Minibinder variants against a Bacillota SCP domain-containing protein

Target, an SCP domain-containing protein from Bacillota: MKRKIQTTLSALALFAALALPASAARWQFIALPSGCGLPVSCWQQCPEQTCPDQSCPDTDCSGGSCTGQPDTPSTPEQPSEPDTPEAPSQPDSGSVLAEERAVVSLVNEIRAQYGLSALTLDESLCRYARVKSQDMQQNGYFSHESPTYGSPFDMMRSFGISYSYAGENIAMGYSSAQSVVDAWMNSAGHRANILSANFTSIGVGYVANGGYWTQWFLG

Starting binder: MKVKFTDEQLKKLQKLMEKAKEENASDEEAFQILQEWFLENSPEFAEKVEALKDLDPEEKAEKLHEIMANFYAALMKQYGEKLNFHFKFVH

Co-folded model of the target and the binder:
């Protein structure tokens, strides 16, 4: 009884006294406005996060946007001539998203400011990094360790990715490339990955639902 | 990861975060409120935090952040539609 009580009090007092350092900008608290009726998942994806005169555009926030843009099927180019059908340019389901490309552009702008070479955007690496972001969203976790794939290095090996150096940064709850890159740059460990001279290529995976991001760096 | 909370536990969390908003709580204060709520309401969370007791302070802070973010992700996956707040995390 005494030993159990002492251990419990010591652990509680230690963690209460050693709360996470305030200087690490590794999280932000966002409260919803009072009297708004919108769900939290919608607010995470709404750019203003304000209570407009109208509700956030439609409850169709699936796909990660509260702009109300529906998923529209791609219109394949139709053959226009009788002799030679024009091959449709199908968007690859693994095509690099605008948000993913924006992160790479921002990273390379920062690297240039530090006198570093640009990282090559690797399109297949973006597709694989997106699998990590999807895994975190679908399975409700936020960790480098995947319950399905193991470590980031195990996951890269399962995809047949070869490297001498590798690194991973992840984020959740961010809805824009600028905000997530700013957050990573404000954290020493994540900034070190972005500014490492050991890396030559980068892939970024974004899932709008929940605002999940993965950066994979290879060298 | 799976978590399980009653409606009563979730209502208490929502009240705590509404009060934090009304008092202009810092990010750190709101994070600590969430941490204390997890400690009180999740034996699994408390067990993982106890396992950190012998780590040096820097490693302990790093691991605690990972545990917090992971439990928060599960909370939002399962109950996010019921909550009146969210957090943003990097790792």
């Amino acid at each position: 009884m005494k030993r159990k009580i002492q251990t419990t009090l010591s652990a509680l007092a230690l963690f209460a006294a050693l709360a996470l350092p305030a200087s690490a900008a590794r999280w932000q608290f966002i409260a919803l406005p009072s009297g708004c009726g919108l769900p939290v998942s919608c607010w995470q994806q709404c750019p203003e996060q304000t209570c407009p005169d109208q509700s956030c555009p439609d409850t169709d926030c699936s796909g990660g946007s509260c702009t109300g843009q529906p998923d529209t099927p791609s219109t394949p180019e139709q053959p226009s001539e009788p002799d030679t059908p024009e091959a449709p340019s199908q968007p690859d389901s693994g095509s690099v998203l605008a948000e993913e490309r924006a992160v790479v552009s921002l990273v390379n702008e920062i690297r240039a400011q530090y006198g570093l070479s640009a990282l090559t955007l690797d399109e297949s690496l973006c597709r694989y990094a997106r699998v990590k972001s999807q895994d975190m969203q679908q399975n409700g976790y936020f960790s480098h360790e995947s319950p399905t794939y193991g470590s980031p290095f195990d996951m890269m090996r399962s995809f047949g990715i070869s490297y001498s150096y590798a690194g991973e940064n992840i984020a959740m709850g961010y809805s824009s490339a600028q905000s997530v890159v700013d957050a990573w740059m404000n954290s020493a460990g994540h900034r070190a990955n972005i500014l490492s001279a050991n890396f030559t290529s980068i892939g970024v995976g974004y899932v709008a639902n929940g605002g999940y991001w993965t950066q994979w760096f290879l060298g | 990861m799976k978590v399980k909370f009653t409606d009563e536990q979730l209502k208490k969390l929502q009240k705590l975060m509404e009060k934090a908003k009304e008092e202009n709580a810092s990010d750190e204060e709101a994070f600590q409120i969430l941490q204390e709520w997890f400690l009180e309401n999740s034996p699994e969370f408390a067990e993982k935090v106890e396992a950190l007791k012998d780590l040096d302070p820097e490693e302990k802070a790093e691991k605690l952040h990972e545990i917090m973010a992971n439990f928060y992700a599960a909370l939002m996956k399962q109950y996010g539609e019921k909550l009146n707040f969210h957090f943003k995390f990097v790792h």

None of these binders has been made or tested; all structures and binding effects are computed predictions.

Variant 1. Binder Gly80, a helix residue that only grazes target Val40, goes to Asp. Compared with the starting design, this replacement is predicted to preserve affinity. Asp80 hydrogen-bonds to the Val40 backbone while binder His86 loses target Gln44, so gain and loss may cancel. The starting sequence remains the working design.

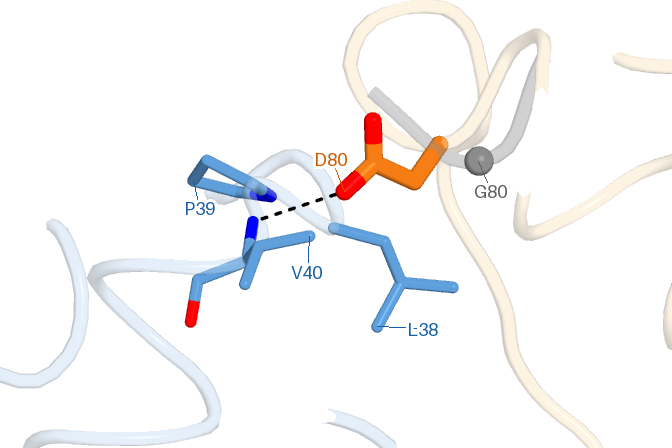
Gly80 to Asp near target Pro39 and Val40, with the old side chain gray, the new one orange and target residues blue. These views use one predicted model apiece and draw its polar contacts as dashes; a bond that most other predictions lack is treated as absent in the text.

Variant 2. The binder takes Asp27 to Lys, Ala30 to Ile, Ala73 to Val and Phe89 to Tyr. Asp27 hydrogen-bonds to target Trp27 and Phe29, Ala30 touches Phe29, Ala73 meets Tyr141 and Met172, and Phe89 contacts Trp27, Phe142 and Met172. The modelled association seems to deteriorate sharply. Tyr89 keeps its predecessor's contacts, but Lys27 forms neither hydrogen bond. Val73 presses on target Gly140, which loses binder Ala74 and Lys77, suggesting crowding.

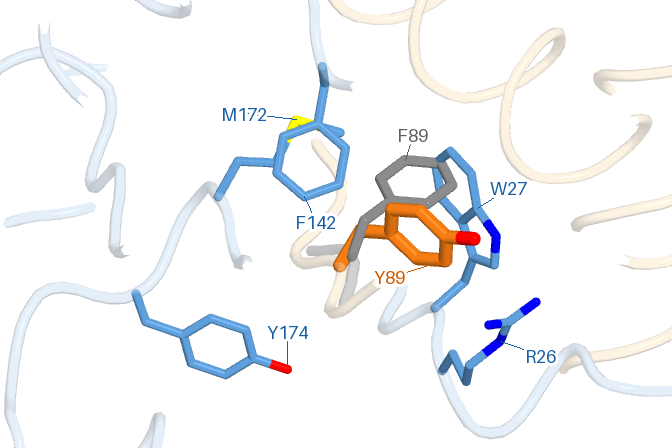
Phe89 to Tyr among target Arg26, Trp27, Phe142 and Met172.

Variant 3. The replacements are Met1 to Gln, Asp27 to Thr, Ala61 to Gly and Glu66 to Met. Met1 shares a backbone hydrogen bond with target Asn139, Asp27 holds Trp27 and Phe29, and the others brush Leu20 and Phe142, respectively. The prediction is a binder likely looser than the working design. Met66 settles against target Phe142, but the hydrogen bonds to Asn139 and Trp27 disappear, which may outweigh that gain.

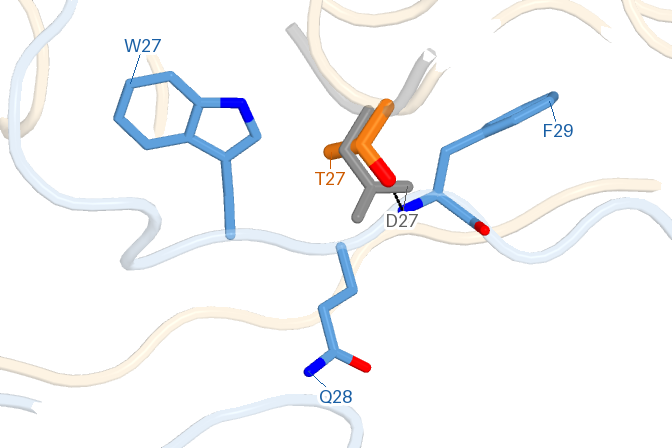
Asp27 to Thr beside target Trp27, Gln28 and Phe29.

Variant 4. Val90 to Ile alters a binder strand residue that pairs with the backbone of target Arg26 and sits against Tyr174, Ala183, Trp184 and His190. Judged against the working design, the predicted hold is firmer. Ile90 has the same partners; its extra carbon probably fills this largely aromatic pocket better, while its branched shape still suits a strand. This becomes the working design.

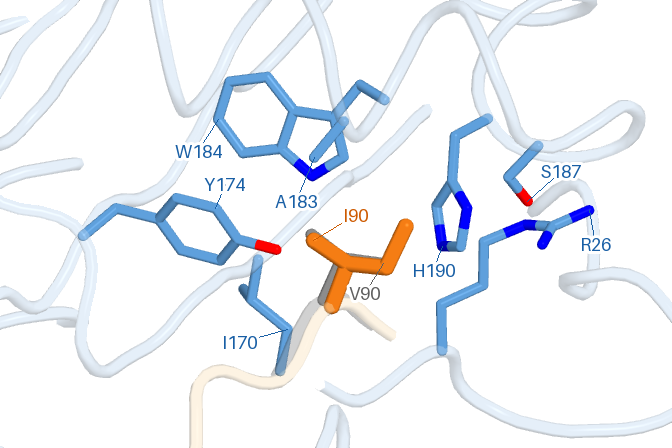
Val90 to Ile among target Tyr174, Ala183, Trp184 and His190.

Variant 5. The binder takes Glu28 to Asp, Glu59 to Tyr, Glu62 to Arg and Tyr72 to Gln. Glu28 skims target Trp27, Tyr72 rests on Met172, and the others have no lasting contact in this model. On this prediction, the set would make binding weaker. Asp28 grazes target Pro21, and Gln72 moves to Trp27. Losing the aromatic ring against Met172 is a plausible cost, though untested alone.

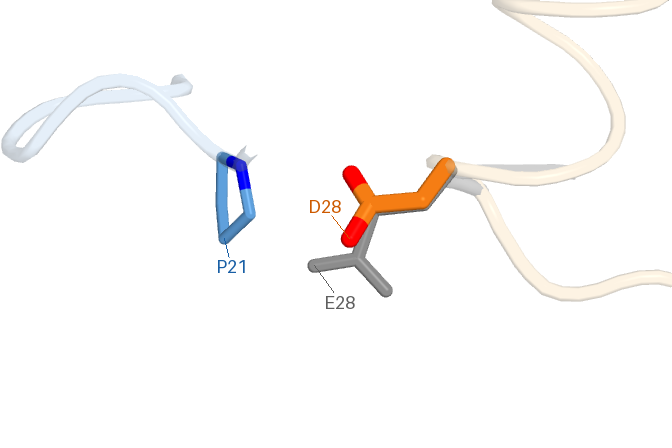
Glu28 to Asp near target Pro21, with the old binder overlaid on the new pose.

Variant 6. His91 to Tyr changes the binder's last residue, which touches target Phe142, His144 and Ile170 and hydrogen-bonds through its backbone to Ile170 and His190. The swap is expected to leave an equally good binder. Tyr91 keeps all of this and adds target Ser143, so either ring appears adequate. His91 stays.

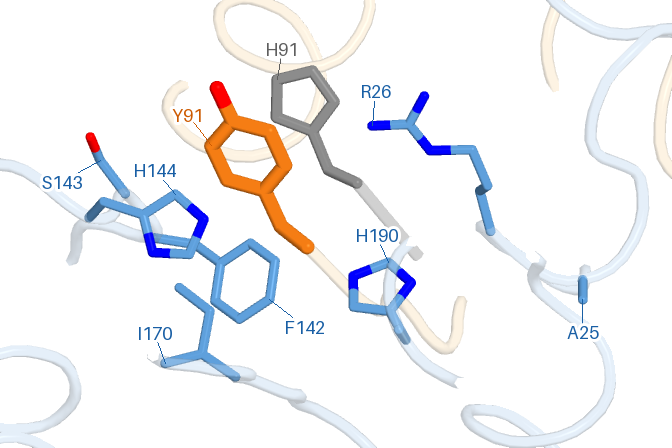
His91 to Tyr beside target Phe142, Ser143, His144 and Ile170.

Variant 7. The replacements are Met1 to Phe, His65 to Asp, Ala69 to Pro and Ala73 to Leu. The old residues contact, in order, target Asn139, Trp27, Phe142, and Tyr141 with Met172. The set is predicted to reduce affinity greatly. Asp65 forms a salt bridge with target Arg26, but the pose shifts, Phe1 loses contact, and binder Ala74 and Lys77 again leave target Gly140. Proline may distort the helix, and Leu73 may wedge it away.

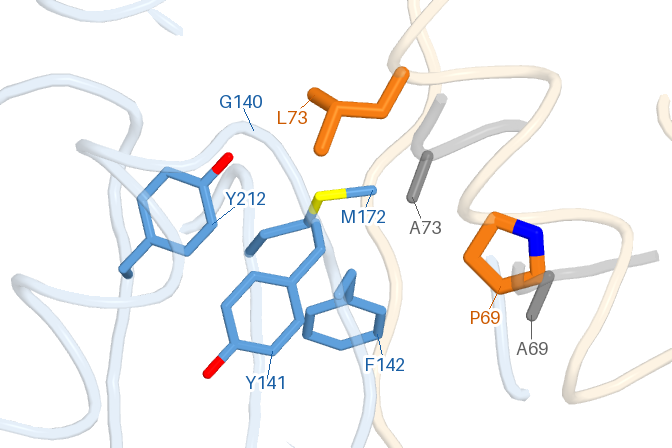
Ala73 to Leu and Ala69 to Pro against target Gly140, Tyr141, Phe142 and Met172.

Variant 8. The binder takes Phe31 to Val, Glu58 to Arg, Glu59 to Pro and Ile90 to Phe. Phe31 lies on target Trp27, Ile90 occupies the Trp184 pocket, and neither glutamate has a steady partner. The modelled association seems to deteriorate. In a different pose, Val31 meets target Ala31, Arg58 pairs with Asp58, and Phe90 loses its backbone bond to Arg26. Phenylalanine may be too bulky to let the strand seat as before.

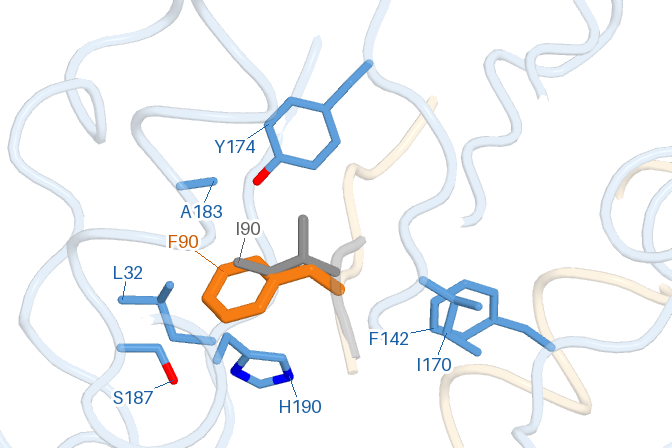
Ile90 to Phe near target Leu32, Tyr174, Ala183 and His190, with the old binder overlaid on the new pose.

Variant 9. The replacements are Met17 to Val, Ala20 to Val, Lys21 to Asn and Glu58 to His. Met17 and Ala20 touch target Phe29, Lys21 lies on Ala31 and hydrogen-bonds to the Leu32 backbone, and Glu58 is free. The computed result is a likely looser binder. Both valines still meet Phe29, but the shorter Asn21 loses the hydrogen bond. That loss, or valine's poor fit in helices, could be responsible.

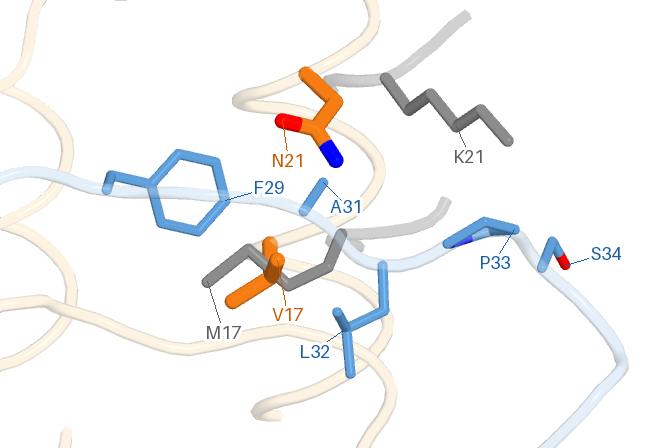
Lys21 to Asn and Met17 to Val along target Phe29, Ala31 and Leu32.

Variant 10. The binder takes Glu28 to Asp, His65 to Phe, His86 to Tyr and His91 to Tyr. Glu28 and His65 touch target Trp27, His86 pairs with Ile30, and His91 sits by Phe142 and Ile170. The predicted hold is firmer than the working design's. Asp28 hydrogen-bonds to target Trp27, Phe65 and Tyr91 reach Arg26, and Tyr86 spreads onto Leu32, Val40 and Gln44. Broader aromatic packing may help, although Tyr91 alone was neutral and the other three are not isolated. All four enter the working design.

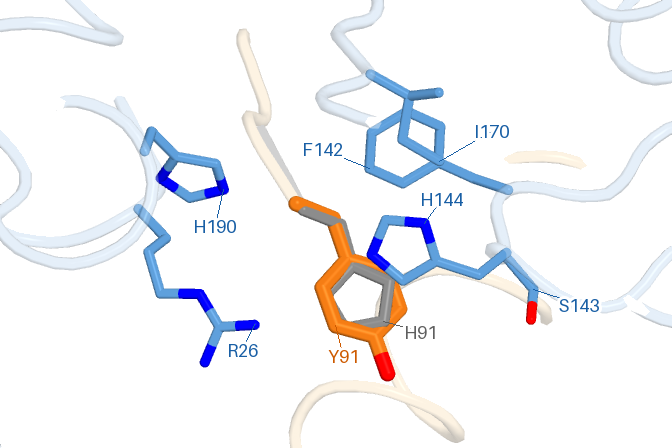
His91 to Tyr near target Arg26, Phe142 and His144, with the old binder overlaid on the new pose.

Variant 11. Asn70 to Thr replaces a binder helix residue that hydrogen-bonds to the backbone of target Phe142. On this prediction, binding would be no different. Thr70 keeps that bond, probably through its hydroxyl, and adds target Tyr141. The binder's Glu62 salt bridge to target Arg26 and Ala74 bond to target Gly140 both lapse, so neither appears essential. Asn70 stays.

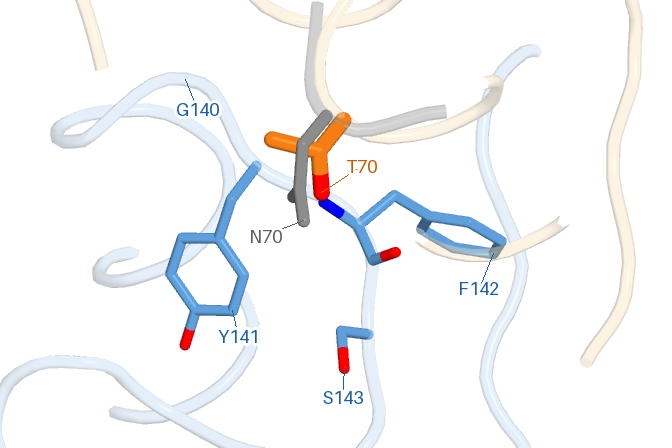
Asn70 to Thr beside target Tyr141 and Phe142.

Variant 12. The replacements are Glu18 to Ile, Ala69 to Leu, Tyr86 to Leu and Lys88 to Arg. Glu18 hydrogen-bonds to target Ser34, Ala69 touches Phe142, Tyr86 covers the Ile30 and Val40 patch, and Lys88 pairs with Gln28. These swaps are expected to leave a weaker binder. Arg88 gains a bond to the target Gly173 backbone, but Ile18 loses Ser34 and Leu86 retains only Ile30. The reduced coverage may explain the decline.

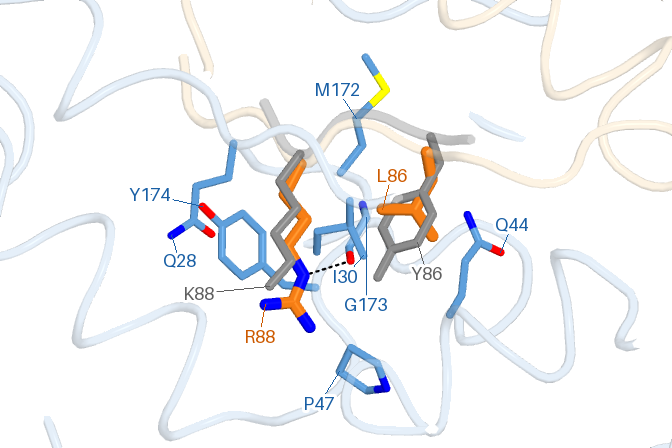
Lys88 to Arg and Tyr86 to Leu near target Ile30, Gln44, Gly173 and Tyr174.

Variant 13. The binder takes Gln32 to Tyr, Phe65 to Asp, Asn70 to Asp and Ile90 to Val. Gln32 has no stable partner, Phe65 covers target Arg26 and Trp27, Asn70 bonds to Phe142, and Ile90 fills the Trp184 pocket. The set is predicted to reduce affinity. Asp70 keeps its bond, but Asp65 loses target Arg26. Val90 undoes the replacement favored in variant 4 and probably contributes.

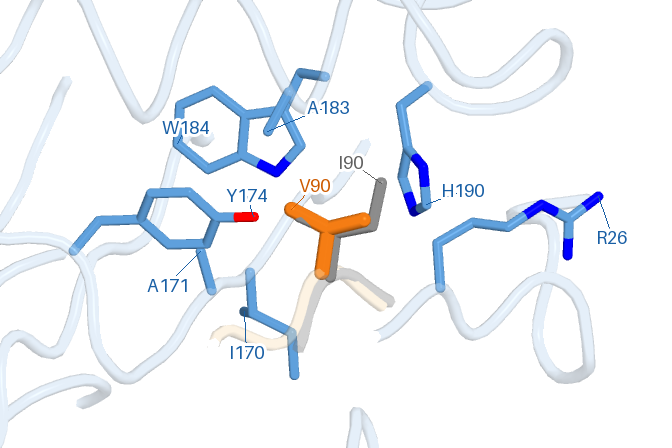
Ile90 to Val among target Tyr174, Ala183, Trp184 and His190.

Variant 14. The replacements are Glu36 to Gln, Phe65 to Asp, Ala73 to Val and Tyr91 to Phe. Glu36 is free, Phe65 lies on target Arg26 and Trp27, Ala73 on Tyr141 and Met172, and Tyr91 spans Arg26 to His144. The modelled association seems to deteriorate markedly. Asp65 bonds to target Ser23 but leaves Arg26, and Phe91 loses Arg26 and His144. Val73 trades target Tyr141 for Gly140, again suggesting too little room.

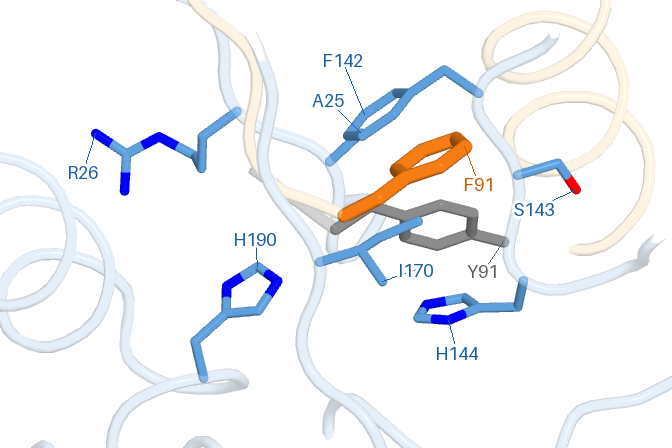
Tyr91 to Phe near target Ala25, Arg26, Phe142 and His144.

Variant 15. Tyr91 to His changes the binder ring touching target Arg26, Phe142, Ser143, His144 and Ile170. The prediction is a binder likely on par with the working design. His91 loses Ser143 but hydrogen-bonds to Arg26 and keeps both backbone bonds. As in variant 6, the two rings seem interchangeable. Tyr91 stays.

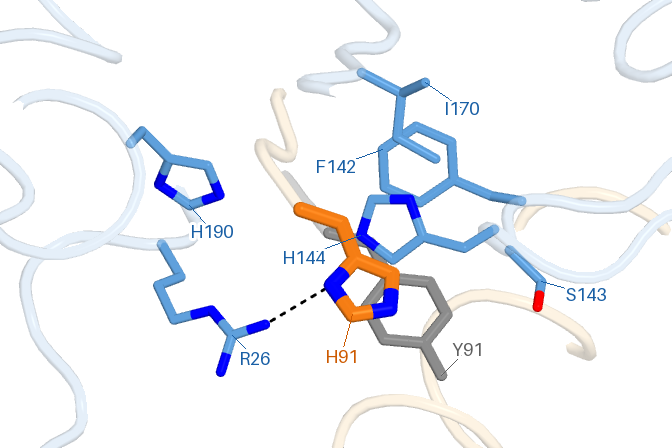
Tyr91 to His beside target Arg26, Phe142, His144 and Ile170.

Variant 16. The binder takes Asp27 to Gln, Phe31 to Met, Tyr86 to Leu and Tyr91 to Gln. Asp27 and Phe31 engage target Trp27, Tyr86 covers the Ile30 and Val40 patch, and Tyr91 lies by Arg26 and Phe142. The predicted hold is much looser than the working design's. Binder residues 27 and 28 both lose their hydrogen bonds to target Trp27, Leu86 gives up Leu32, Val40 and Gln44, and Gln91 leaves Arg26 and Ser143. These losses probably add up.

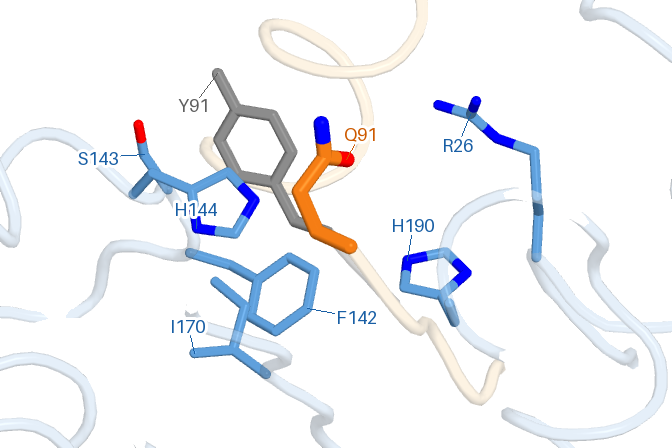
Tyr91 to Gln near target Arg26, Phe142, Ser143 and His144.

The best design is variant 10, which carries Glu28 to Asp, His65 to Phe, His86 to Tyr, Val90 to Ile and His91 to Tyr. Its interface is confidently modelled, and its predicted binding is far better than the starting binder's.

Final binder: MKVKFTDEQLKKLQKLMEKAKEENASDDEAFQILQEWFLENSPEFAEKVEALKDLDPEEKAEKLFEIMANFYAALMKQYGEKLNFYFKFIY

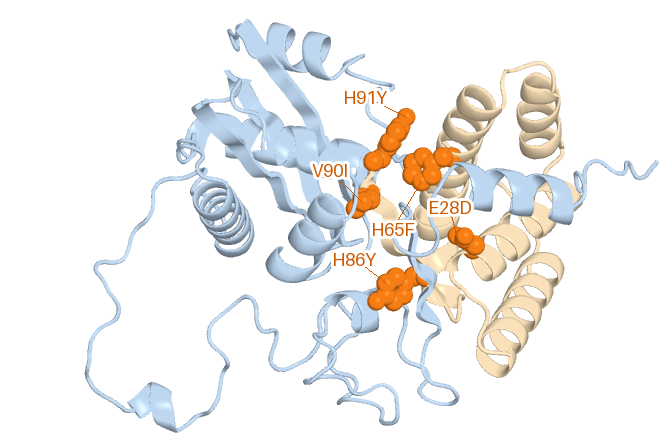
The final complex, with the target pale blue, the binder pale orange and side chains that differ from the start as orange spheres.

The predictions favor a binder whose terminal strand pairs its backbone with target Arg26, Gln28, Ile30 and Leu32, and with Ile170 and Met172. The clearest preference is at binder position 90, where isoleucine suits the Trp184 pocket better than valine. Position 91 accepts histidine or tyrosine. With less certainty, the models favor tyrosine at 86 over target Ile30 and Val40, and phenylalanine at 65 against Arg26 and Trp27.

In the binder's helices, they favor aspartate at 27 beside target Trp27 and Phe29, a small hydrogen-bonding residue at 70, and alanine at 73 against target Tyr141 and Met172. Features to avoid, all seen only in combination, are larger side chains at 73, phenylalanine at 90, aspartate at 65, leucine at 86, replacement of Asp27, and proline in the helix bearing these residues 65 to 73.